Researcher: The target is an aminoglycoside phosphotransferase family protein from Actinomycetes.

Target sequence: MREQAPHLADLPVRPAEGSGSSNTVVRLGEAYAVRLPRSTEYAADLRKEVAWLPRLGPLLPAPVPEVVFTGRASDLFPHPWAVVTWVPGDPLGDLDASQQQALATDLGAFLQGLHALDTAGLTSGAQEWGYRCGEPVTATADAWVDEAADGLSDLFDPARVRRAWGLLRDVPAATTPACWVHTDLSAENLLVRPDGHLAGVIDFGSLGVGDRSVDLLYAWSLFDAPARETLRAAAGADAATWSRARAWAFAGPGLLTIAHYGDQLPRRTARLTAMVEAVAAEVGVDLR

Starting minibinder: PRFSFDDPNLTDKEPDKLAVKIAAHILVEEFGDDDLDDLDDLLDDDDDDYEPYFSNGRVIKRRK

Here is the predicted structure of the unmutated complex.
Amino acid sequence: MREQAPHLADLPVRPAEGSGSSNTVVRLGEAYAVRLPRSTEYAADLRKEVAWLPRLGPLLPAPVPEVVFTGRASDLFPHPWAVVTWVPGDPLGDLDASQQQALATDLGAFLQGLHALDTAGLTSGAQEWGYRCGEPVTATADAWVDEAADGLSDLFDPARVRRAWGLLRDVPAATTPACWVHTDLSAENLLVRPDGHLAGVIDFGSLGVGDRSVDLLYAWSLFDAPARETLRAAAGADAATWSRARAWAFAGPGLLTIAHYGDQLPRRTARLTAMVEAVAAEVGVDLR
Amino acid sequence: PRFSFDDPNLTDKEPDKLAVKIAAHILVEEFGDDDLDDLDDLLDDDDDDYEPYFSNGRVIKRRK
Repeated sequence: MREQAPHLADLPVRPAEGSGSSNTVVRLGEAYAVRLPRSTEYAADLRKEVAWLPRLGPLLPAPVPEVVFTGRASDLFPHPWAVVTWVPGDPLGDLDASQQQALATDLGAFLQGLHALDTAGLTSGAQEWGYRCGEPVTATADAWVDEAADGLSDLFDPARVRRAWGLLRDVPAATTPACWVHTDLSAENLLVRPDGHLAGVIDFGSLGVGDRSVDLLYAWSLFDAPARETLRAAAGADAATWSRARAWAFAGPGLLTIAHYGDQLPRRTARLTAMVEAVAAEVGVDLR
Repeated sequence: PRFSFDDPNLTDKEPDKLAVKIAAHILVEEFGDDDLDDLDDLLDDDDDDYEPYFSNGRVIKRRK
């Protein structure tokens, strides 16, 4: 059966509020959005999202975009595109402690739902899905930290960065089965209600099959210490999984992202800087 | 291609306007039967009191 075309009558065509992300979104009435990849890389992310989100989305315990139509590249626009449903909710702003507790509880429940979904025998790992679906500590991660220590010497003391990594990197390999992972549960991909409860999760372009620890990494960006413990408990994460999540937060989505992209998006860079410092503080290191 | 975010001549001045123009054209081509050249003229009109609407395969402007 063909994909259902959206019912399109009397729909204003408007730019999305707060746009500045790497993907372009155009509102189509109140209920829909048009997704327009800005590059070949974002086109590949959209292809993955439209391939898998229709299968996973109905099974998830929070609102997520529904793919209503998939468009092909053409003479008009050189990338695939999509019409998706608009997920209502507020962007993640500054949350107080009560709001963080609400979000941490709901995000933990969402992750239990996502990580329990059937992978249908799909191959897992970094080679199939990208680096976030691999192990957080490898020779590559050691090289990332070493590069970032030198590249960020105006921001952090390189010796202290290396010392913190030395204390963080000794993590157990994953023993739980590989599962569906979002891999990018940062502030920009979470929608909330005014009381902090999770209203939706967006941007499944980085999804894959890998170790569940990667879905916890932004805990050190999103939450204070009490709310991080609430997330850990609500997600059912054991100490080994949590230690791998912390290594992720420091090395790849942390230090390497700051080193390579820190001149862009100053709010994101500030959050990632605070995240890396929060991780280092847990092992007794002040990076400055 | 007629539209691209990679061309600095198309993206530097009004990125929101470009995004709306792209969306309108692909929606009309996919779901409508309107003339795309007429759509360019409609969307290039710089009247801030009006905004584009997609309805029944066409784009029209209506008062905000």

Modeller: All structures and binding effects here are computational predictions, not experimental measurements.

Researcher: The binder's strand residue E51 forms a salt bridge with target R14. Does E51->F strengthen binding?

Modeller: No, predicted binding gets weaker. The ring rests against target P12, which probably cannot make up for the lost charge pair. The starting design stays.

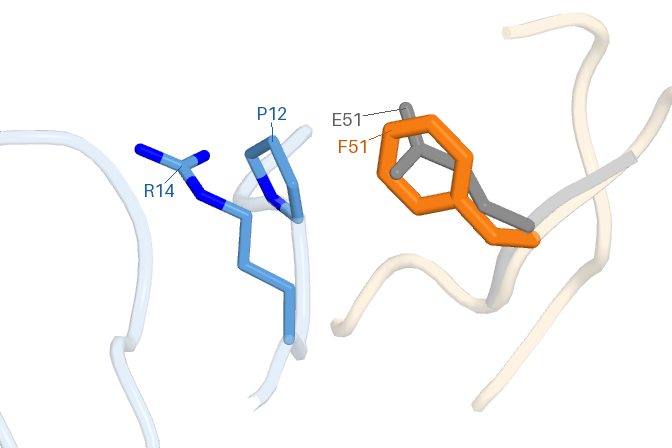
E51->F beside target P12 and R14, with the old side chain gray, the new one orange and target residues blue. In every panel, a dashed line is a polar contact in that particular model; the discussion ignores those that don't recur across predictions.

Researcher: Binder R2, in the opening loop, touches target L76 and shares a backbone hydrogen bond with D75. A23, in the first helix, meets target V26. Any penalty from R2->V/A23->L?

Modeller: Yes, a large predicted penalty, and the binder has no reliable placement. Leucine may crowd a spot that fits alanine, but this variant cannot separate the two mutations.

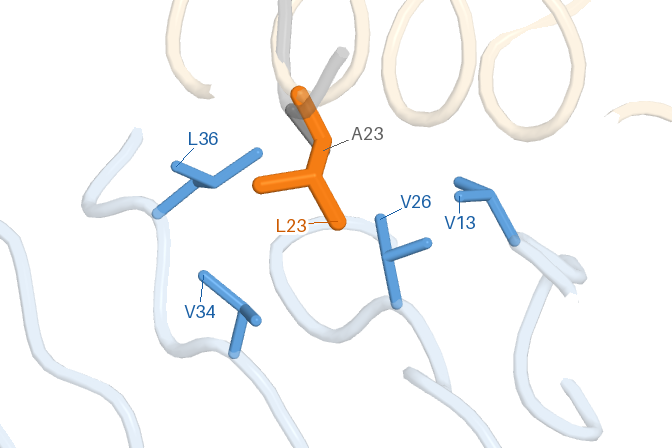
A23->L with target V13, V26, V34 and L36.

Researcher: The binder's loop residue F5 nestles among target T24, L36, P37, R38 and F77, while its helix residue E30 touches F69 and W81. What happens with F5->S/E30->V?

Modeller: Binding likely drops sharply. The binder shifts, its opening loop leaving target L76 and P78, and S5 hydrogen-bonds to target D184 and R268. V30 keeps the same partners, so losing the aromatic anchor is a plausible, though unproven, cause.

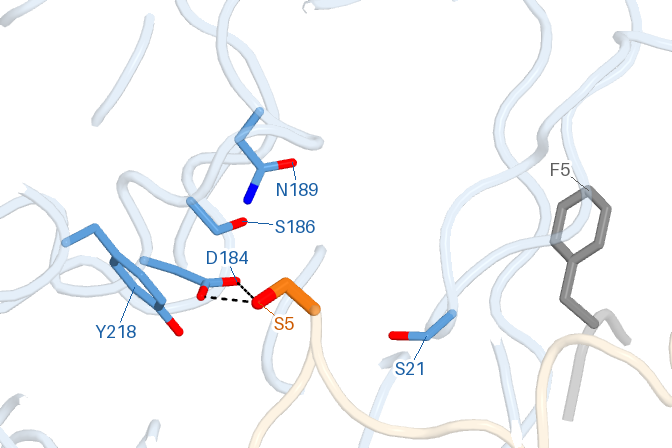
F5->S with target D184, S186 and N189.

Researcher: In the binder's first helix, E29 lies against target L76, and E30 against F69 and W81. Does E29->R/E30->A strengthen binding?

Modeller: Yes, it strengthens predicted binding and becomes the best design so far. Those contacts remain, and R29 adds a salt bridge to target D75. Alanine also removes a charge beside two aromatic rings, so either mutation could contribute.

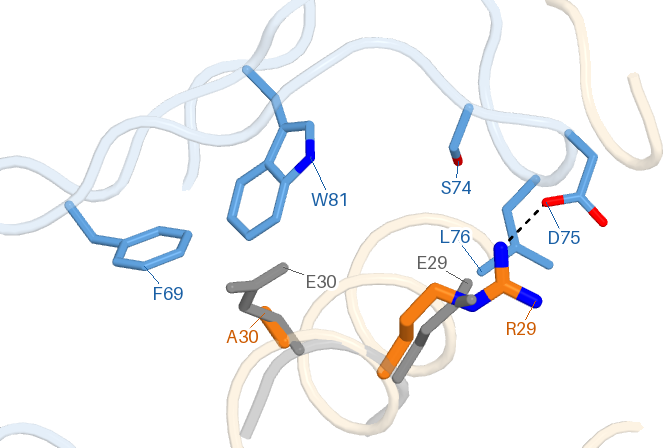
E29->R/E30->A with target F69, D75, L76 and W81.

Researcher: The binder's strand residue S55 now only grazes target A9 and D10. Any penalty from S55->N?

Modeller: None is predicted, and no bonus either. N55 touches target D10 and hydrogen-bonds to its backbone, perhaps merely replacing a bond to water. Serine stays.

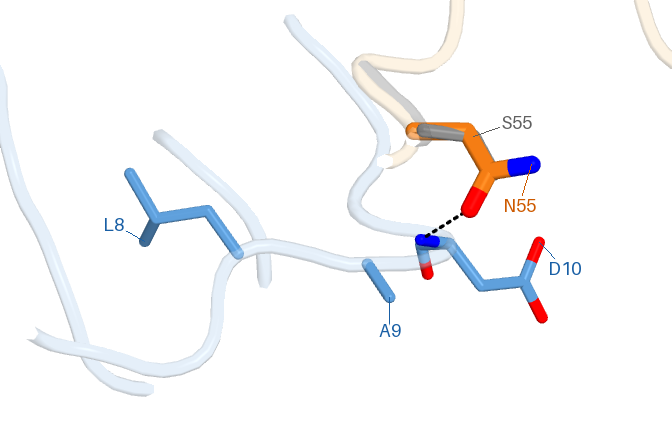
S55->N with target L8, A9 and D10.

Researcher: Binder R2 still contacts target D75 and L76, and F5 meets T24, L36, R38 and F77. What happens with R2->V/F5->W?

Modeller: Binding likely stays put, so neither is kept. V2 preserves the backbone bond, which needs no particular side chain. W5 keeps phenylalanine's partners and hydrogen-bonds to the backbone of target P37. Valine's tolerance here points suspicion at A23->L in the earlier pair.

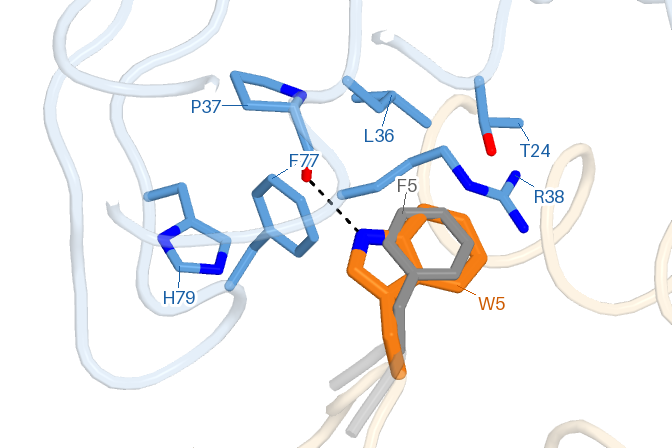
F5->W with target T24, L36, P37, R38 and F77.

Researcher: V20, in the binder's first helix, sits against target P15. Does V20->E strengthen binding?

Modeller: No, predicted binding gets much weaker. E20 still touches that proline, so the contacts alone don't explain it. Partly burying a charge may be costly, and no salt bridge with nearby target R14 appears.

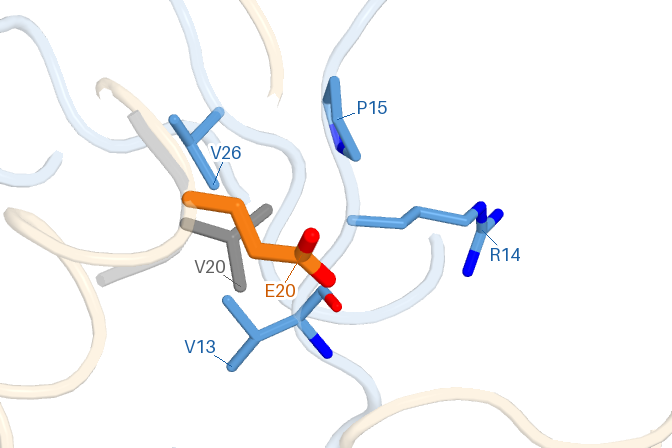
V20->E with target V13, R14, P15 and V26.

Researcher: The binder's own P15, early in that helix, has no steady target contact. Any penalty from P15->I?

Modeller: None; it's a predicted bonus, and this is now the best design so far. I15 reaches target R38, probably using the nonpolar stretch of that side chain. Binder F3, S4 and V20 also pick up contacts, perhaps because the binder seats more closely.

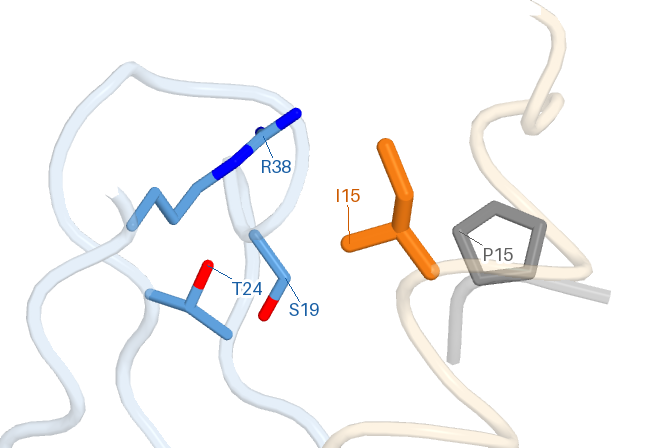
P15->I with target S19, T24 and R38.

Researcher: The binder's helix residue H25 touches target L76, and its strand residue Y53 covers D10, L11 and P12. What happens with H25->Y/Y53->W?

Modeller: Binding likely stays about the same. Both larger rings keep the same partners, suggesting their extra surface adds little. Neither is carried forward.

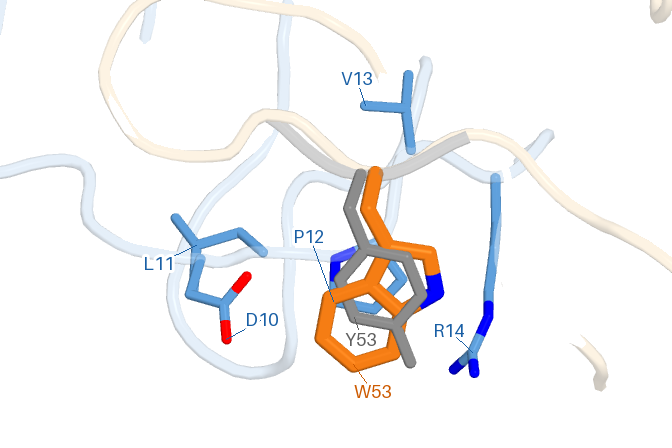
Y53->W along target D10, L11 and P12.

Researcher: The binder's helix residue I26 contacts target L76 and W81, while K61, in its second strand, has no steady partner. Does I26->A/K61->L strengthen binding?

Modeller: No, predicted binding weakens. A26 keeps target W81 but loses L76, as does binder L36. Thinner hydrophobic packing is the likely reason, although L61, still without a partner, could affect the fold.

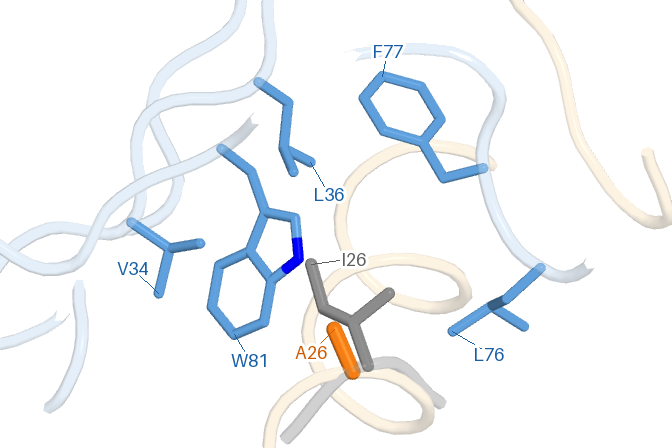
I26->A with target L76, F77 and W81.

Researcher: Binder R29 pairs with target D75 and leans on L76. Any penalty from reverting it with R29->E?

Modeller: Yes, a predicted penalty. E29 keeps target L76 and hydrogen-bonds to S74, but the salt bridge is gone. Since A30 is unchanged, this shows arginine helps in its own right, probably by complementing the aspartate's charge. R29 stays.

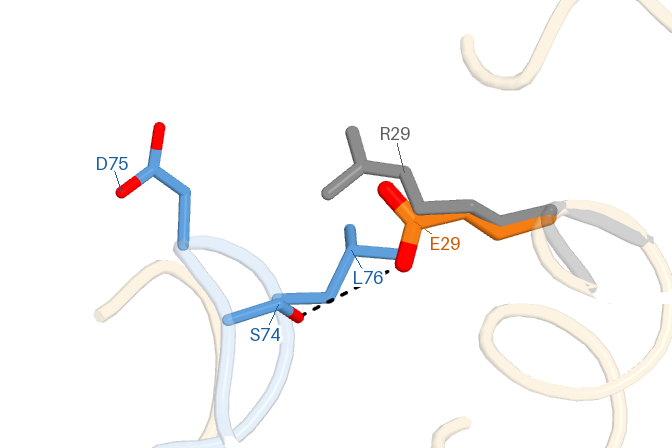
R29->E with target S74, D75 and L76.

Researcher: In the binder's first strand, E51 pairs with target R14, while F54 touches L8 and makes backbone bonds to D10 and L11. What happens with E51->R/F54->N?

Modeller: Binding likely goes down. The binder moves, R51 finds no steady partner, and N54 ends up against target E188. Charge repulsion from target R14 and loss of the ring could both contribute.

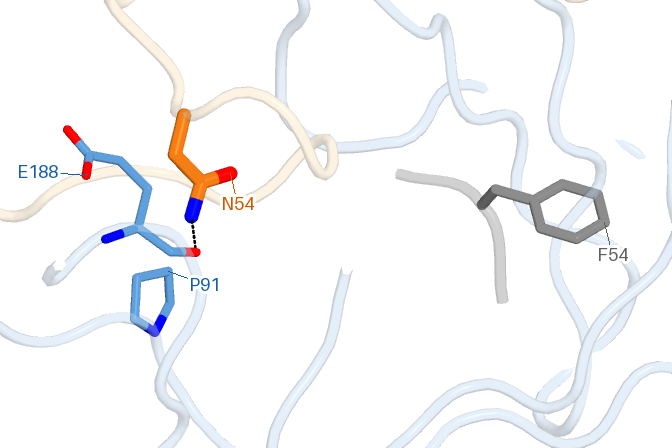
F54->N with target P91 and E188.

Researcher: L42, in the binder's second helix, makes no lasting target contact. Does L42->I strengthen binding?

Modeller: No, predicted binding stays about the same, as expected for a similar side chain that also misses the target. Leucine stays.

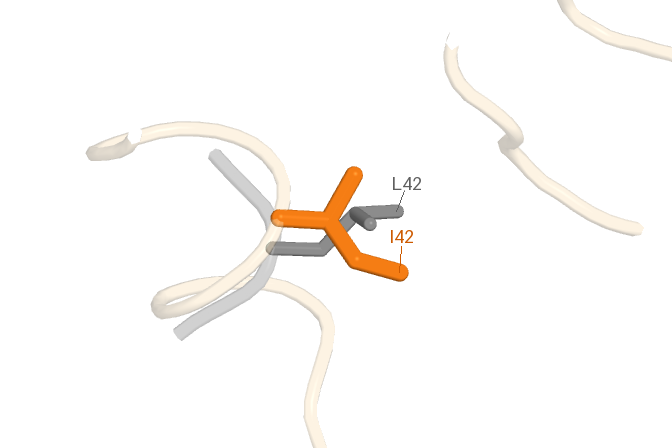
L42->I, with no target residue close enough to draw.

Researcher: The binder's loop residue F3 touches target L76 and bonds to its backbone, and F54 lies along target L8, D10 and L11. Any penalty from F3->W/F54->M?

Modeller: Yes, a large predicted one, although the backbone bonds survive. W3 still meets target L76, while M54 trades L8 for L28. Flexible methionine may fill the site poorly, or tryptophan may be too bulky; the contacts don't settle which.

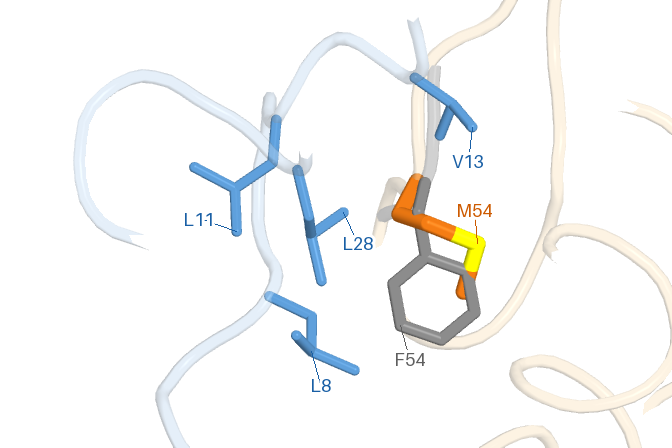
F54->M with target L8, L11, V13 and L28.

Researcher: The binder's loop residue S4 rests on target P78. What happens with S4->N?

Modeller: Binding likely stays put. Asparagine keeps that contact, so either small polar residue seems adequate, and serine remains.

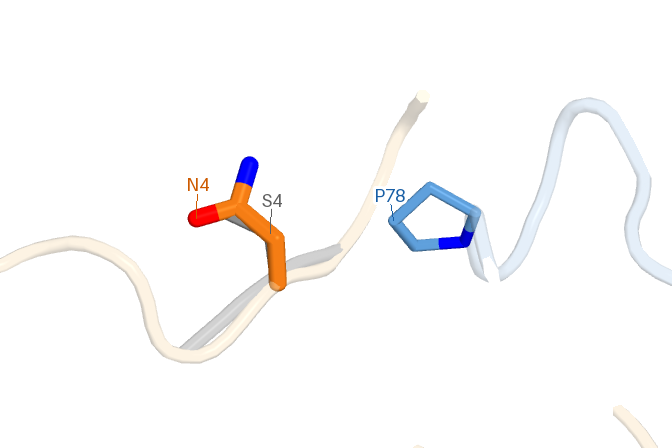
S4->N beside target P78.

Researcher: Which design is best overall?

Modeller: The one carrying P15->I/E29->R/E30->A. It is predicted to bind far better than the start, with a confidently modelled interface.

Final sequence: PRFSFDDPNLTDKEIDKLAVKIAAHILVRAFGDDDLDDLDDLLDDDDDDYEPYFSNGRVIKRRK

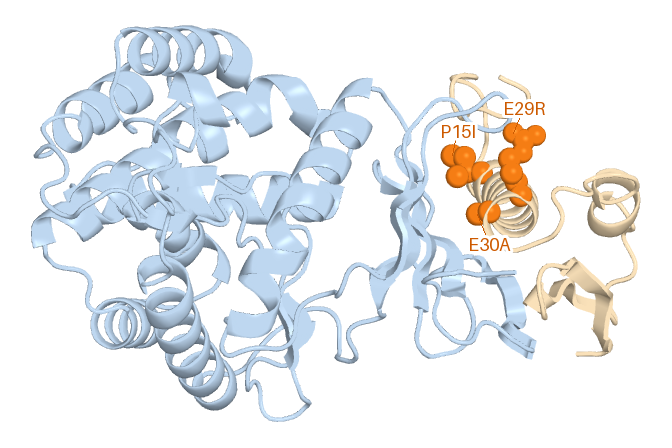
The final complex, with the target pale blue, the binder pale orange and side chains that differ from the start as orange spheres.

Researcher: What does this target want from a binder?

Modeller: The predictions favor a largely nonpolar helix face against the target's sheet and adjoining loops. Binder I15 reaches target R38, V20 covers P15, a small A23 meets V26, and I26 and A30 sit against W81. Binder L27 and F31 extend that face, though neither is varied.

On one side, they favor an aromatic residue at binder position 5, near target L36 and F77. On the other, the binder's strand pairs with the backbone of target D10, L11 and V13, with F54 against L8. Matched charges complete the interface: binder R29 for target D75, and binder E51 for target R14.

They argue against glutamate at binder position 20 and against breaking either salt bridge. Enlarging A23, shrinking I26, or replacing F3, F5 or F54 also looks risky, apart from tryptophan at 5, though that evidence comes only from paired mutations. An extra hydrogen bond or a larger ring alone does not promise better predicted binding.